Mutating a nanobody against a polyketide cyclase

The target is a polyketide cyclase from Pseudomonadota, possibly one domain of it: MLKTVNVSKTMPIPAETVWSAIAGIGGLERWFPVIAACRVQGDGVGALRVLTLAAGGEMTDRIELIDHDRRRFRYNRIESPFPVNRYLGTVDVAETVDGRTVVEWVVDIEAEAESRELLEFVRQAITDGVAGLERDLLDLAASISASEAL

The starting nanobody, numbered sequentially along its chain: EVQLVESGGGLVQPGGSLRLSCAASGVTSSFDIMGWFRQAPGKGREFVATHLRLGSFSRTNYADSVKGRFTISRDNAGNSVYLQMNSLRAEDTAVYYCLFSYYQPDSSRLVYLYWGQGTQVTVSS

Here is the predicted structure of the unmutated complex.
Amino acid sequence: MLKTVNVSKTMPIPAETVWSAIAGIGGLERWFPVIAACRVQGDGVGALRVLTLAAGGEMTDRIELIDHDRRRFRYNRIESPFPVNRYLGTVDVAETVDGRTVVEWVVDIEAEAESRELLEFVRQAITDGVAGLERDLLDLAASISASEAL
Amino acid sequence: EVQLVESGGGLVQPGGSLRLSCAASGVTSSFDIMGWFRQAPGKGREFVATHLRLGSFSRTNYADSVKGRFTISRDNAGNSVYLQMNSLRAEDTAVYYCLFSYYQPDSSRLVYLYWGQGTQVTVSS
Repeated sequence: MLKTVNVSKTMPIPAETVWSAIAGIGGLERWFPVIAACRVQGDGVGALRVLTLAAGGEMTDRIELIDHDRRRFRYNRIESPFPVNRYLGTVDVAETVDGRTVVEWVVDIEAEAESRELLEFVRQAITDGVAGLERDLLDLAASISASEAL
Repeated sequence: EVQLVESGGGLVQPGGSLRLSCAASGVTSSFDIMGWFRQAPGKGREFVATHLRLGSFSRTNYADSVKGRFTISRDNAGNSVYLQMNSLRAEDTAVYYCLFSYYQPDSSRLVYLYWGQGTQVTVSS
């Protein structure tokens, strides 16, 4: 049975900055505690994103959509050590009225074996990953400001 | 607190066999990963094998370099994992580390990850 996990976070980072990080495909090892390494083969739609897990094993994502006008990114997880039959992630980046950014990360997942624990794991992994994305971009901004003040 | 106890390392000739054991205590879990990483001198820690448990579902995963030679297995009653290493080669020489990782459903923390102290495996003639 298909289930949906939805994580949303507002962050004080310009939307184009957040979108550039997402649309760049890689870099997930800086955001997701469960990911130890990330390699990208190819570019754009059709690229393969190979993720090495901290606990061992690999996942492979095929990039399905990069829509710069809508700021929507979509990936299909085609290989996983977890018991999933389908795993489609969609990330939307939207500007708020006050100049902040909302990241909405949605995963449509069909598990081989129905498990609440697997869904909770996925939700928390994405929650941590979005928090890591924010931290990564805030750290970059702080580093740039320090360099310019020299 | 979670404790990991490793054993079974030693010196063996090429083509020989060893069986590593790791027992986890201090935690109960229905969604976890146990397994083995190894570290050769001067190299980073590398993945060897894992056993994923999710309720009654389980899945093993192996590094390409050990497929067909190593077998991971698990004793659910004792929260123990075993690595049967056959057809050992010189390049298998390393310190082998047990890994235990689990998800706690009632916590905001996603993953608890624990490493054993390591056990030396030496393959030499």

Every structure and binding outcome here is a computed prediction, with no experimental measurement behind it.

Problem: The first trial makes two mutations in the nanobody's CDR3 loop, where L99 rests on the target's A55 and S108 grazes its Q124. Where does L99F/S108L land relative to the starting design?

Solution: Far below it in predicted binding, with no reliable bound structure. A ring at 99 may crowd the target's A55, though either mutation could be responsible. The starting design remains the template, the best so far on which each trial builds.

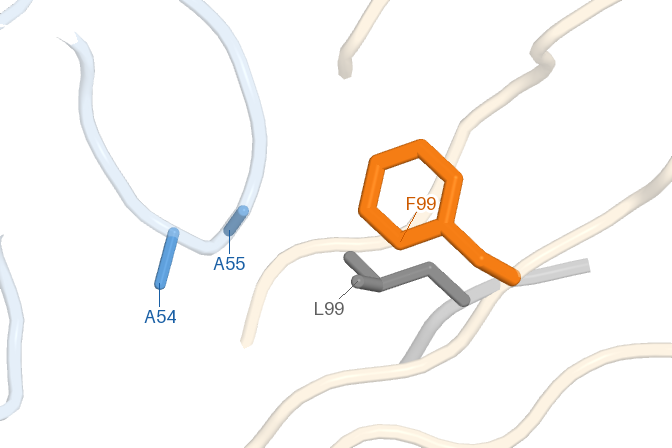
L99F beside target A54 and A55, with the old side chain gray, the new one orange and the target's residues blue. Here and below, any dashes link polar atoms that lie close in one sampled model; the text follows the consensus of the predictions, so the two can differ.

Problem: F57 in CDR2 lies against the target's P83, and Y103 in CDR3 against its helical residues E120, F121 and Q124. What's the binding outcome of F57V/Y103F?

Solution: A predicted improvement, making this the template. V57 keeps target P83, which the nanobody's R59 now touches too, while F103 concentrates on target F121. Shedding a hydroxyl may suit that aromatic neighbor, but the two mutations' effects can't be separated.

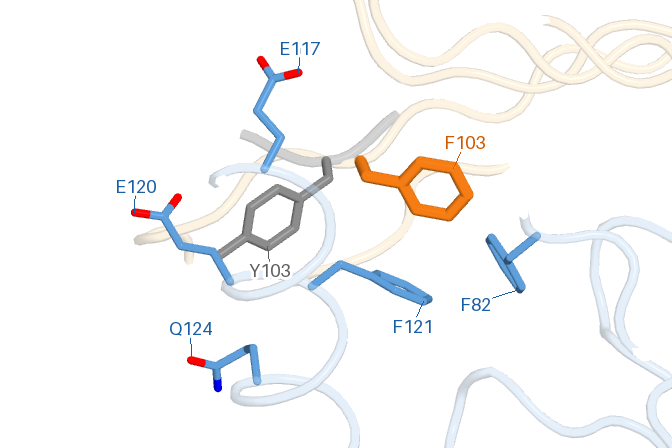
Y103F near target E120, F121 and Q124.

Problem: R59 in CDR2 forms a salt bridge with the target's E112, hydrogen-bonds to its F82 backbone and touches its P83. If I introduce R59N, does binding go down?

Solution: Yes, predicted binding drops sharply, and no convincing complex emerges. Asparagine is neutral and probably too short to replace arginine's links.

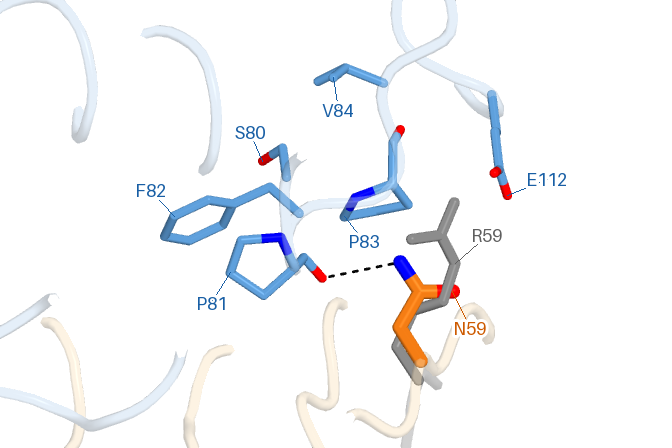
R59N near target F82, P83 and E112.

Problem: G55 in CDR2 has no consistent partner, and V111 in CDR3 only brushes the target's V34 and F121. Where does G55S/V111L land relative to the template?

Solution: Above it in the prediction, so both mutations carry forward. L111 settles against target V34, while S55 just skims target E117. Leucine's longer reach plausibly fills a hydrophobic gap, though serine might also help by steadying its loop.

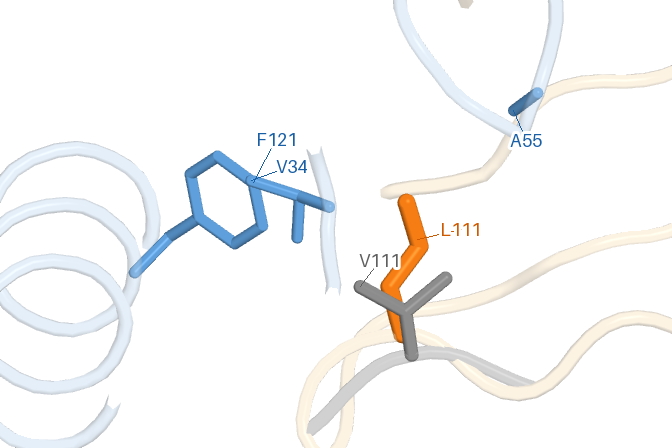
V111L near target V34 and F121.

Problem: L54 in CDR2 touches the target's P83, S115 and L118, and L110 in CDR3 meets its helix at F121, Q124 and A125. What does L54F/L110I do to binding?

Solution: A reduction is predicted. F54 keeps the same partners and I110 adds target V34, so the contacts alone don't explain the loss.

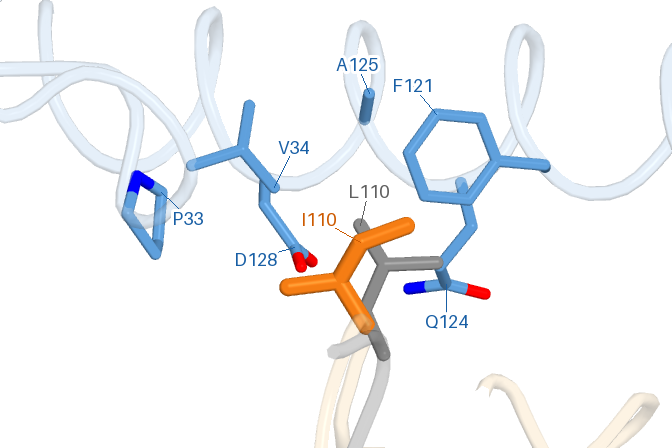
L110I near target V34, F121, Q124 and A125.

Problem: In the template, F103 leans on the target's E120 and F121, and L111 on its V34. Does binding go down with F103L/L111T?

Solution: Yes, computed binding falls steeply. L103 retains only target F121, and T111 has no steady partner. Both side chains are smaller, and threonine is more polar, so the hydrophobic packing probably thins.

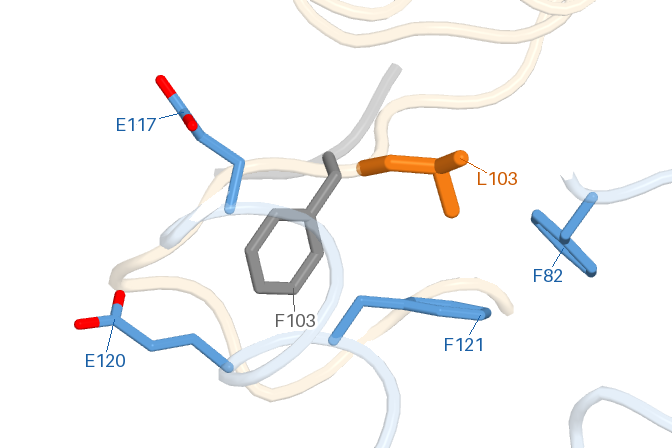
F103L near target E120 and F121.

Problem: The template's R59 lies on the target's P83 and pairs with its E112. Where does R59Y land?

Solution: Far below the template in predicted binding. Y59 touches target P81 instead, the salt bridge disappears, and the nanobody's V57 loses target P83. An aromatic ring apparently cannot stand in for a long, positive side chain.

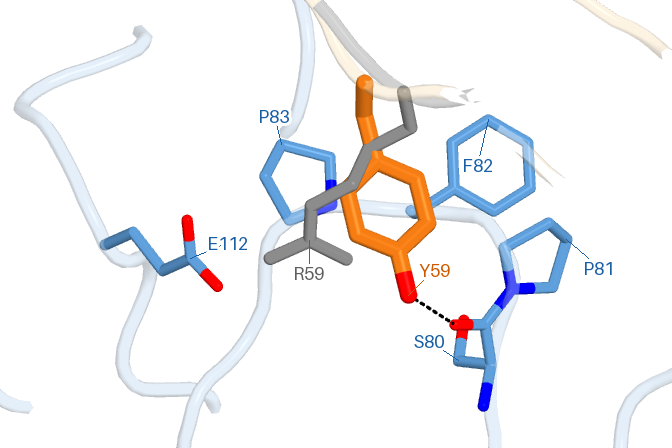
R59Y near target P81, P83 and E112.

Problem: L54V/R59L alters both the leucine against target P83, S115 and L118 and the arginine paired with target E112. What's the binding outcome?

Solution: A large predicted reduction. V54 scarcely reaches the target, while L59 rests on its F82 and P83 without a salt bridge. Given the other substitutions at 59, losing arginine is the likelier cause.

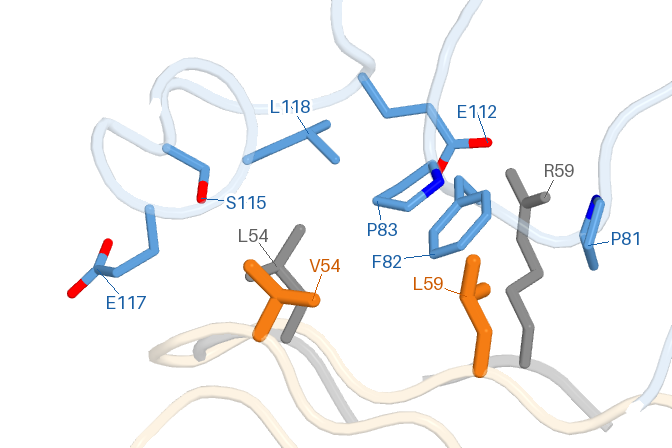
L54V/R59L near target P83, E112, S115 and L118.

Problem: L54V/L110V shortens two leucines, the first facing target P83, S115 and L118, the second target F121, Q124 and A125. Does binding go down?

Solution: No, it holds about steady in the prediction, and the template stays. V54 keeps only target L118. V110 keeps its partners, adding target V34 and a hydrogen bond from its own backbone to target D128. A gain at 110 may offset a loss at 54.

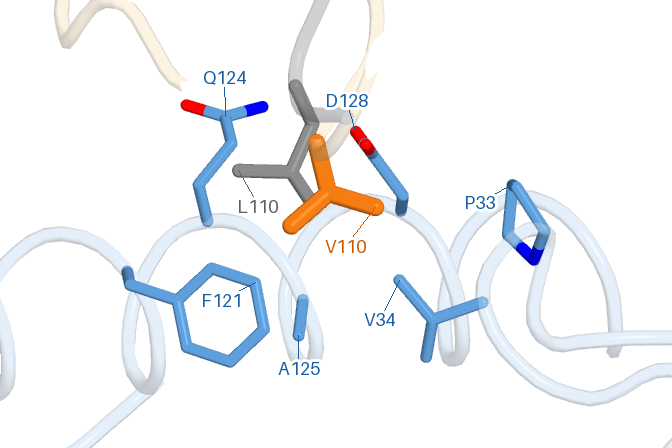
L110V near target V34, F121, A125 and D128.

Problem: L54F/L110F puts rings in place of those leucines, beside the target's P83 and L118 and its F121 and A125, respectively. Where does this variant land?

Solution: Far below the template, as modelled. Both positions keep their partners, and F110 also reaches target V34 and D128. The contacts offer no clear explanation, though the rings may be too bulky to sit comfortably.

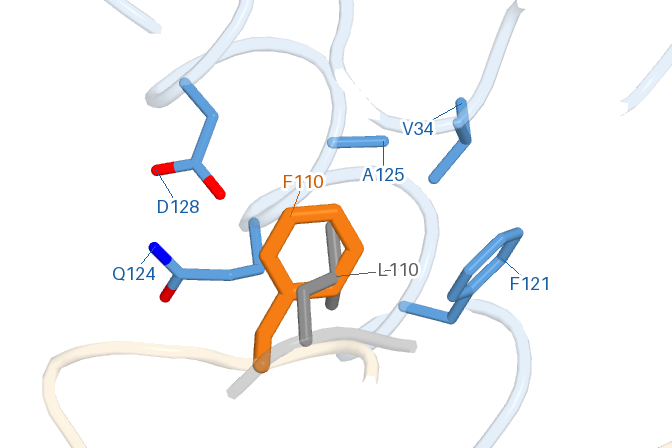
L110F near target V34, F121, A125 and D128.

Problem: L54Y changes only the leucine touching target P83, S115 and L118. What happens to binding?

Solution: It is predicted to weaken greatly, even though Y54 adds target E117 and hydrogen-bonds to the target's backbone at E114 and S115. Together with the phenylalanine trials, this suggests that a ring fits poorly here, whatever contacts it adds.

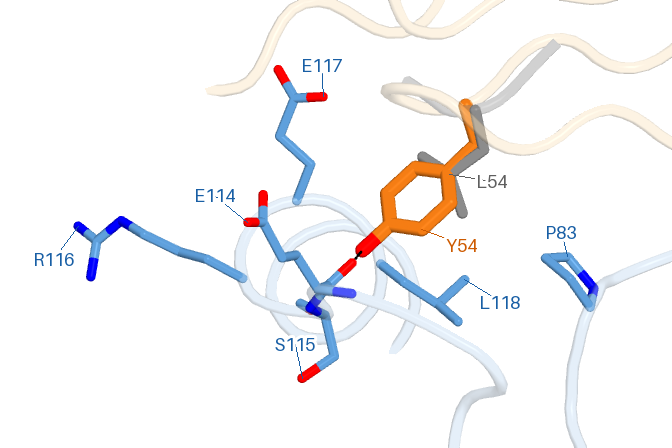
L54Y near target E114, S115, E117 and L118.

Problem: F103Y/L111V restores two starting residues where the template touches target E120, F121 and V34. If I introduce it, does binding drop?

Solution: Yes, by a wide predicted margin. Y103 shifts to target E117, and V111 makes no lasting contact. The nanobody's R109 gains a salt bridge to target D128, which apparently cannot make up for the lost packing.

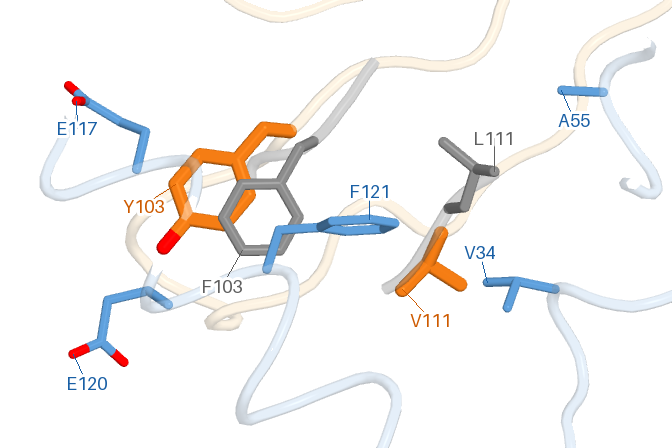
F103Y/L111V near target V34, E117, E120 and F121.

Problem: F31 in CDR1 nestles among the target's F82, E117, L118 and F121, while L110 meets its F121, Q124 and A125. Where does F31D/L110M land?

Solution: Far below the template in the prediction, with no dependable binding arrangement. Aspartate would put a negative charge in a greasy patch beside a glutamate, making it the likelier cause, though methionine may contribute.

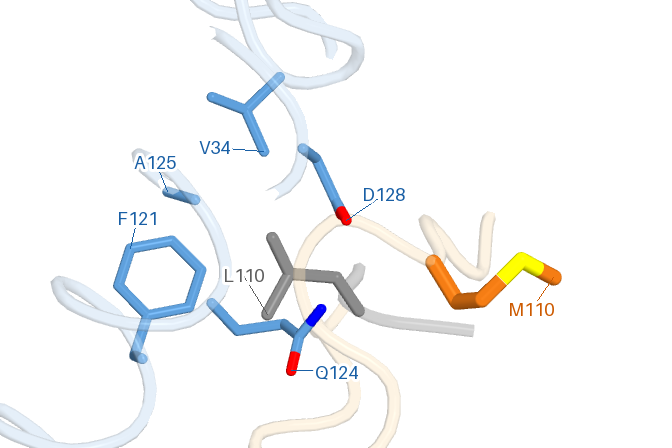
L110M, laid onto the template's pose, near target F121, Q124 and A125.

Problem: F31L swaps the ring among target F82, E117, L118 and F121 for a smaller hydrophobic group. What's the binding outcome?

Solution: A predicted reduction. Of those partners, L31 holds only F121. Spanning this patch seems to take the breadth of a ring.

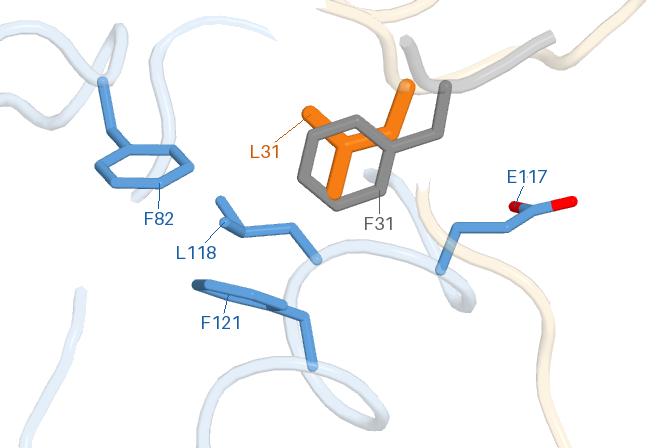
F31L near target F82, E117, L118 and F121.

Problem: L113 in CDR3 covers the target's loop residues A54 and A55, and L110 sits on its helix around A125. Does L110V/L113D lower binding?

Solution: Yes, predicted binding plunges, and the nanobody cannot be placed reliably. Since V110 is tolerated alongside L54V, suspicion falls on burying aspartate's charge against the alanines.

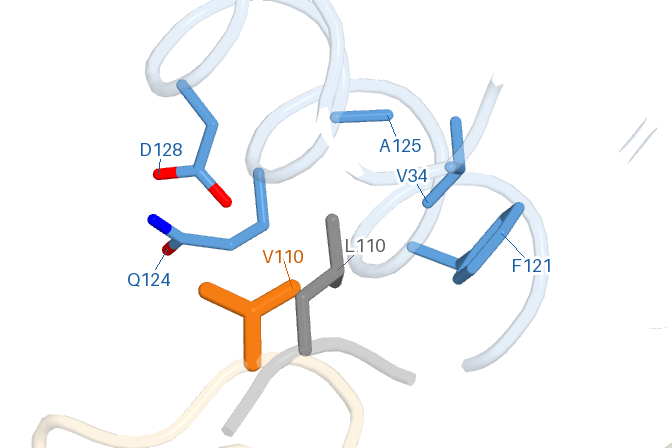
L110V near target F121, Q124 and A125.

Problem: V57 touches the target's P83, and F103 its E120 and F121. Where does V57F/F103Y, a return to the starting residues, land?

Solution: Far below the template in computed binding. Both positions keep their partners, but the nanobody's R59 slides from target P83 toward S80 and P81. A ring at 57 may displace that arginine, or the hydroxyl at 103 may be costly.

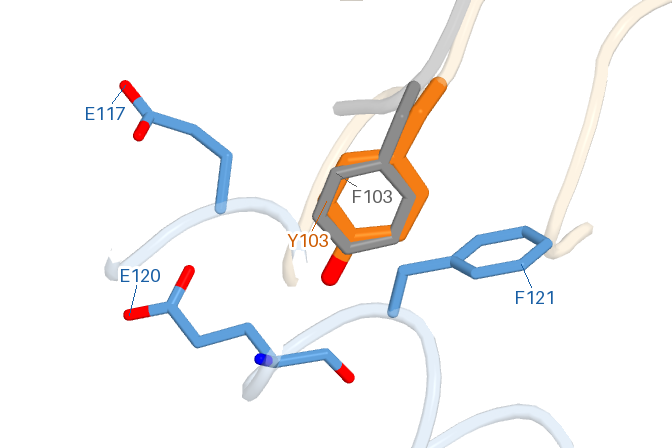
F103Y near target E117, E120 and F121.

Problem: L113H replaces the leucine on target A54 and A55 with a polar ring. What does that do to binding?

Solution: No meaningful shift is predicted, so leucine stays. H113 touches both alanines, suggesting that this spot accepts some polarity in a largely uncharged side chain.

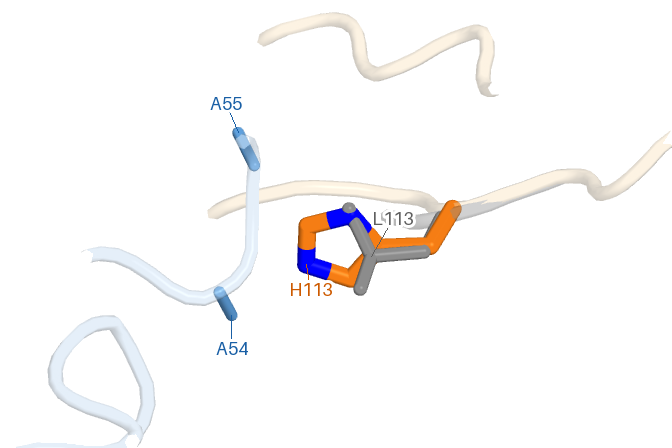
L113H near target A54 and A55.

Problem: L110A trims the side chain against target F121, Q124 and A125 to a methyl group. Does binding go down?

Solution: No, predicted binding goes up, and this becomes the template. A110 keeps those partners, and its backbone hydrogen-bonds to target D128, as V110's does alongside L54V. A small side chain probably lets the loop draw closer to the helix.

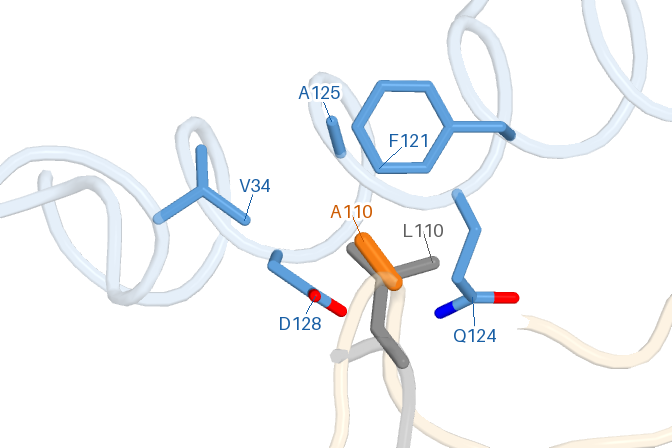
L110A near target F121, Q124, A125 and D128.

The best design overall carries G55S/F57V/Y103F/L110A/V111L and is predicted to bind far better than the start, with a confidently modelled interface: EVQLVESGGGLVQPGGSLRLSCAASGVTSSFDIMGWFRQAPGKGREFVATHLRLSSVSRTNYADSVKGRFTISRDNAGNSVYLQMNSLRAEDTAVYYCLFSYFQPDSSRALYLYWGQGTQVTVSS

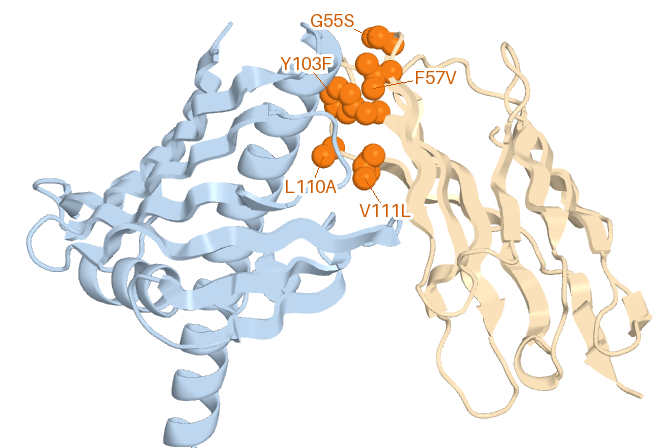
The final complex, with the target pale blue, the nanobody pale orange and side chains that differ from the start as orange spheres.

The predictions favor a binder that surrounds the target's F121 with nonpolar side chains: phenylalanine at 31 and 103, and a leucine at 111 long enough to reach target V34. At 110 they favor a small alanine, with its backbone bonded to target D128. Around the target's P83, they prefer leucine at 54, valine at 57 and especially arginine at 59, paired with target E112. The preferences at 57, 103 and 111, like the serine at 55, rest on paired mutations only.

They argue against replacing R59, shrinking F31 or putting a ring at 54 and, less directly, against bulk at 99 or 110 and aspartate at 31 or 113. On this target, a side chain of suitable size seems to matter more than extra contacts.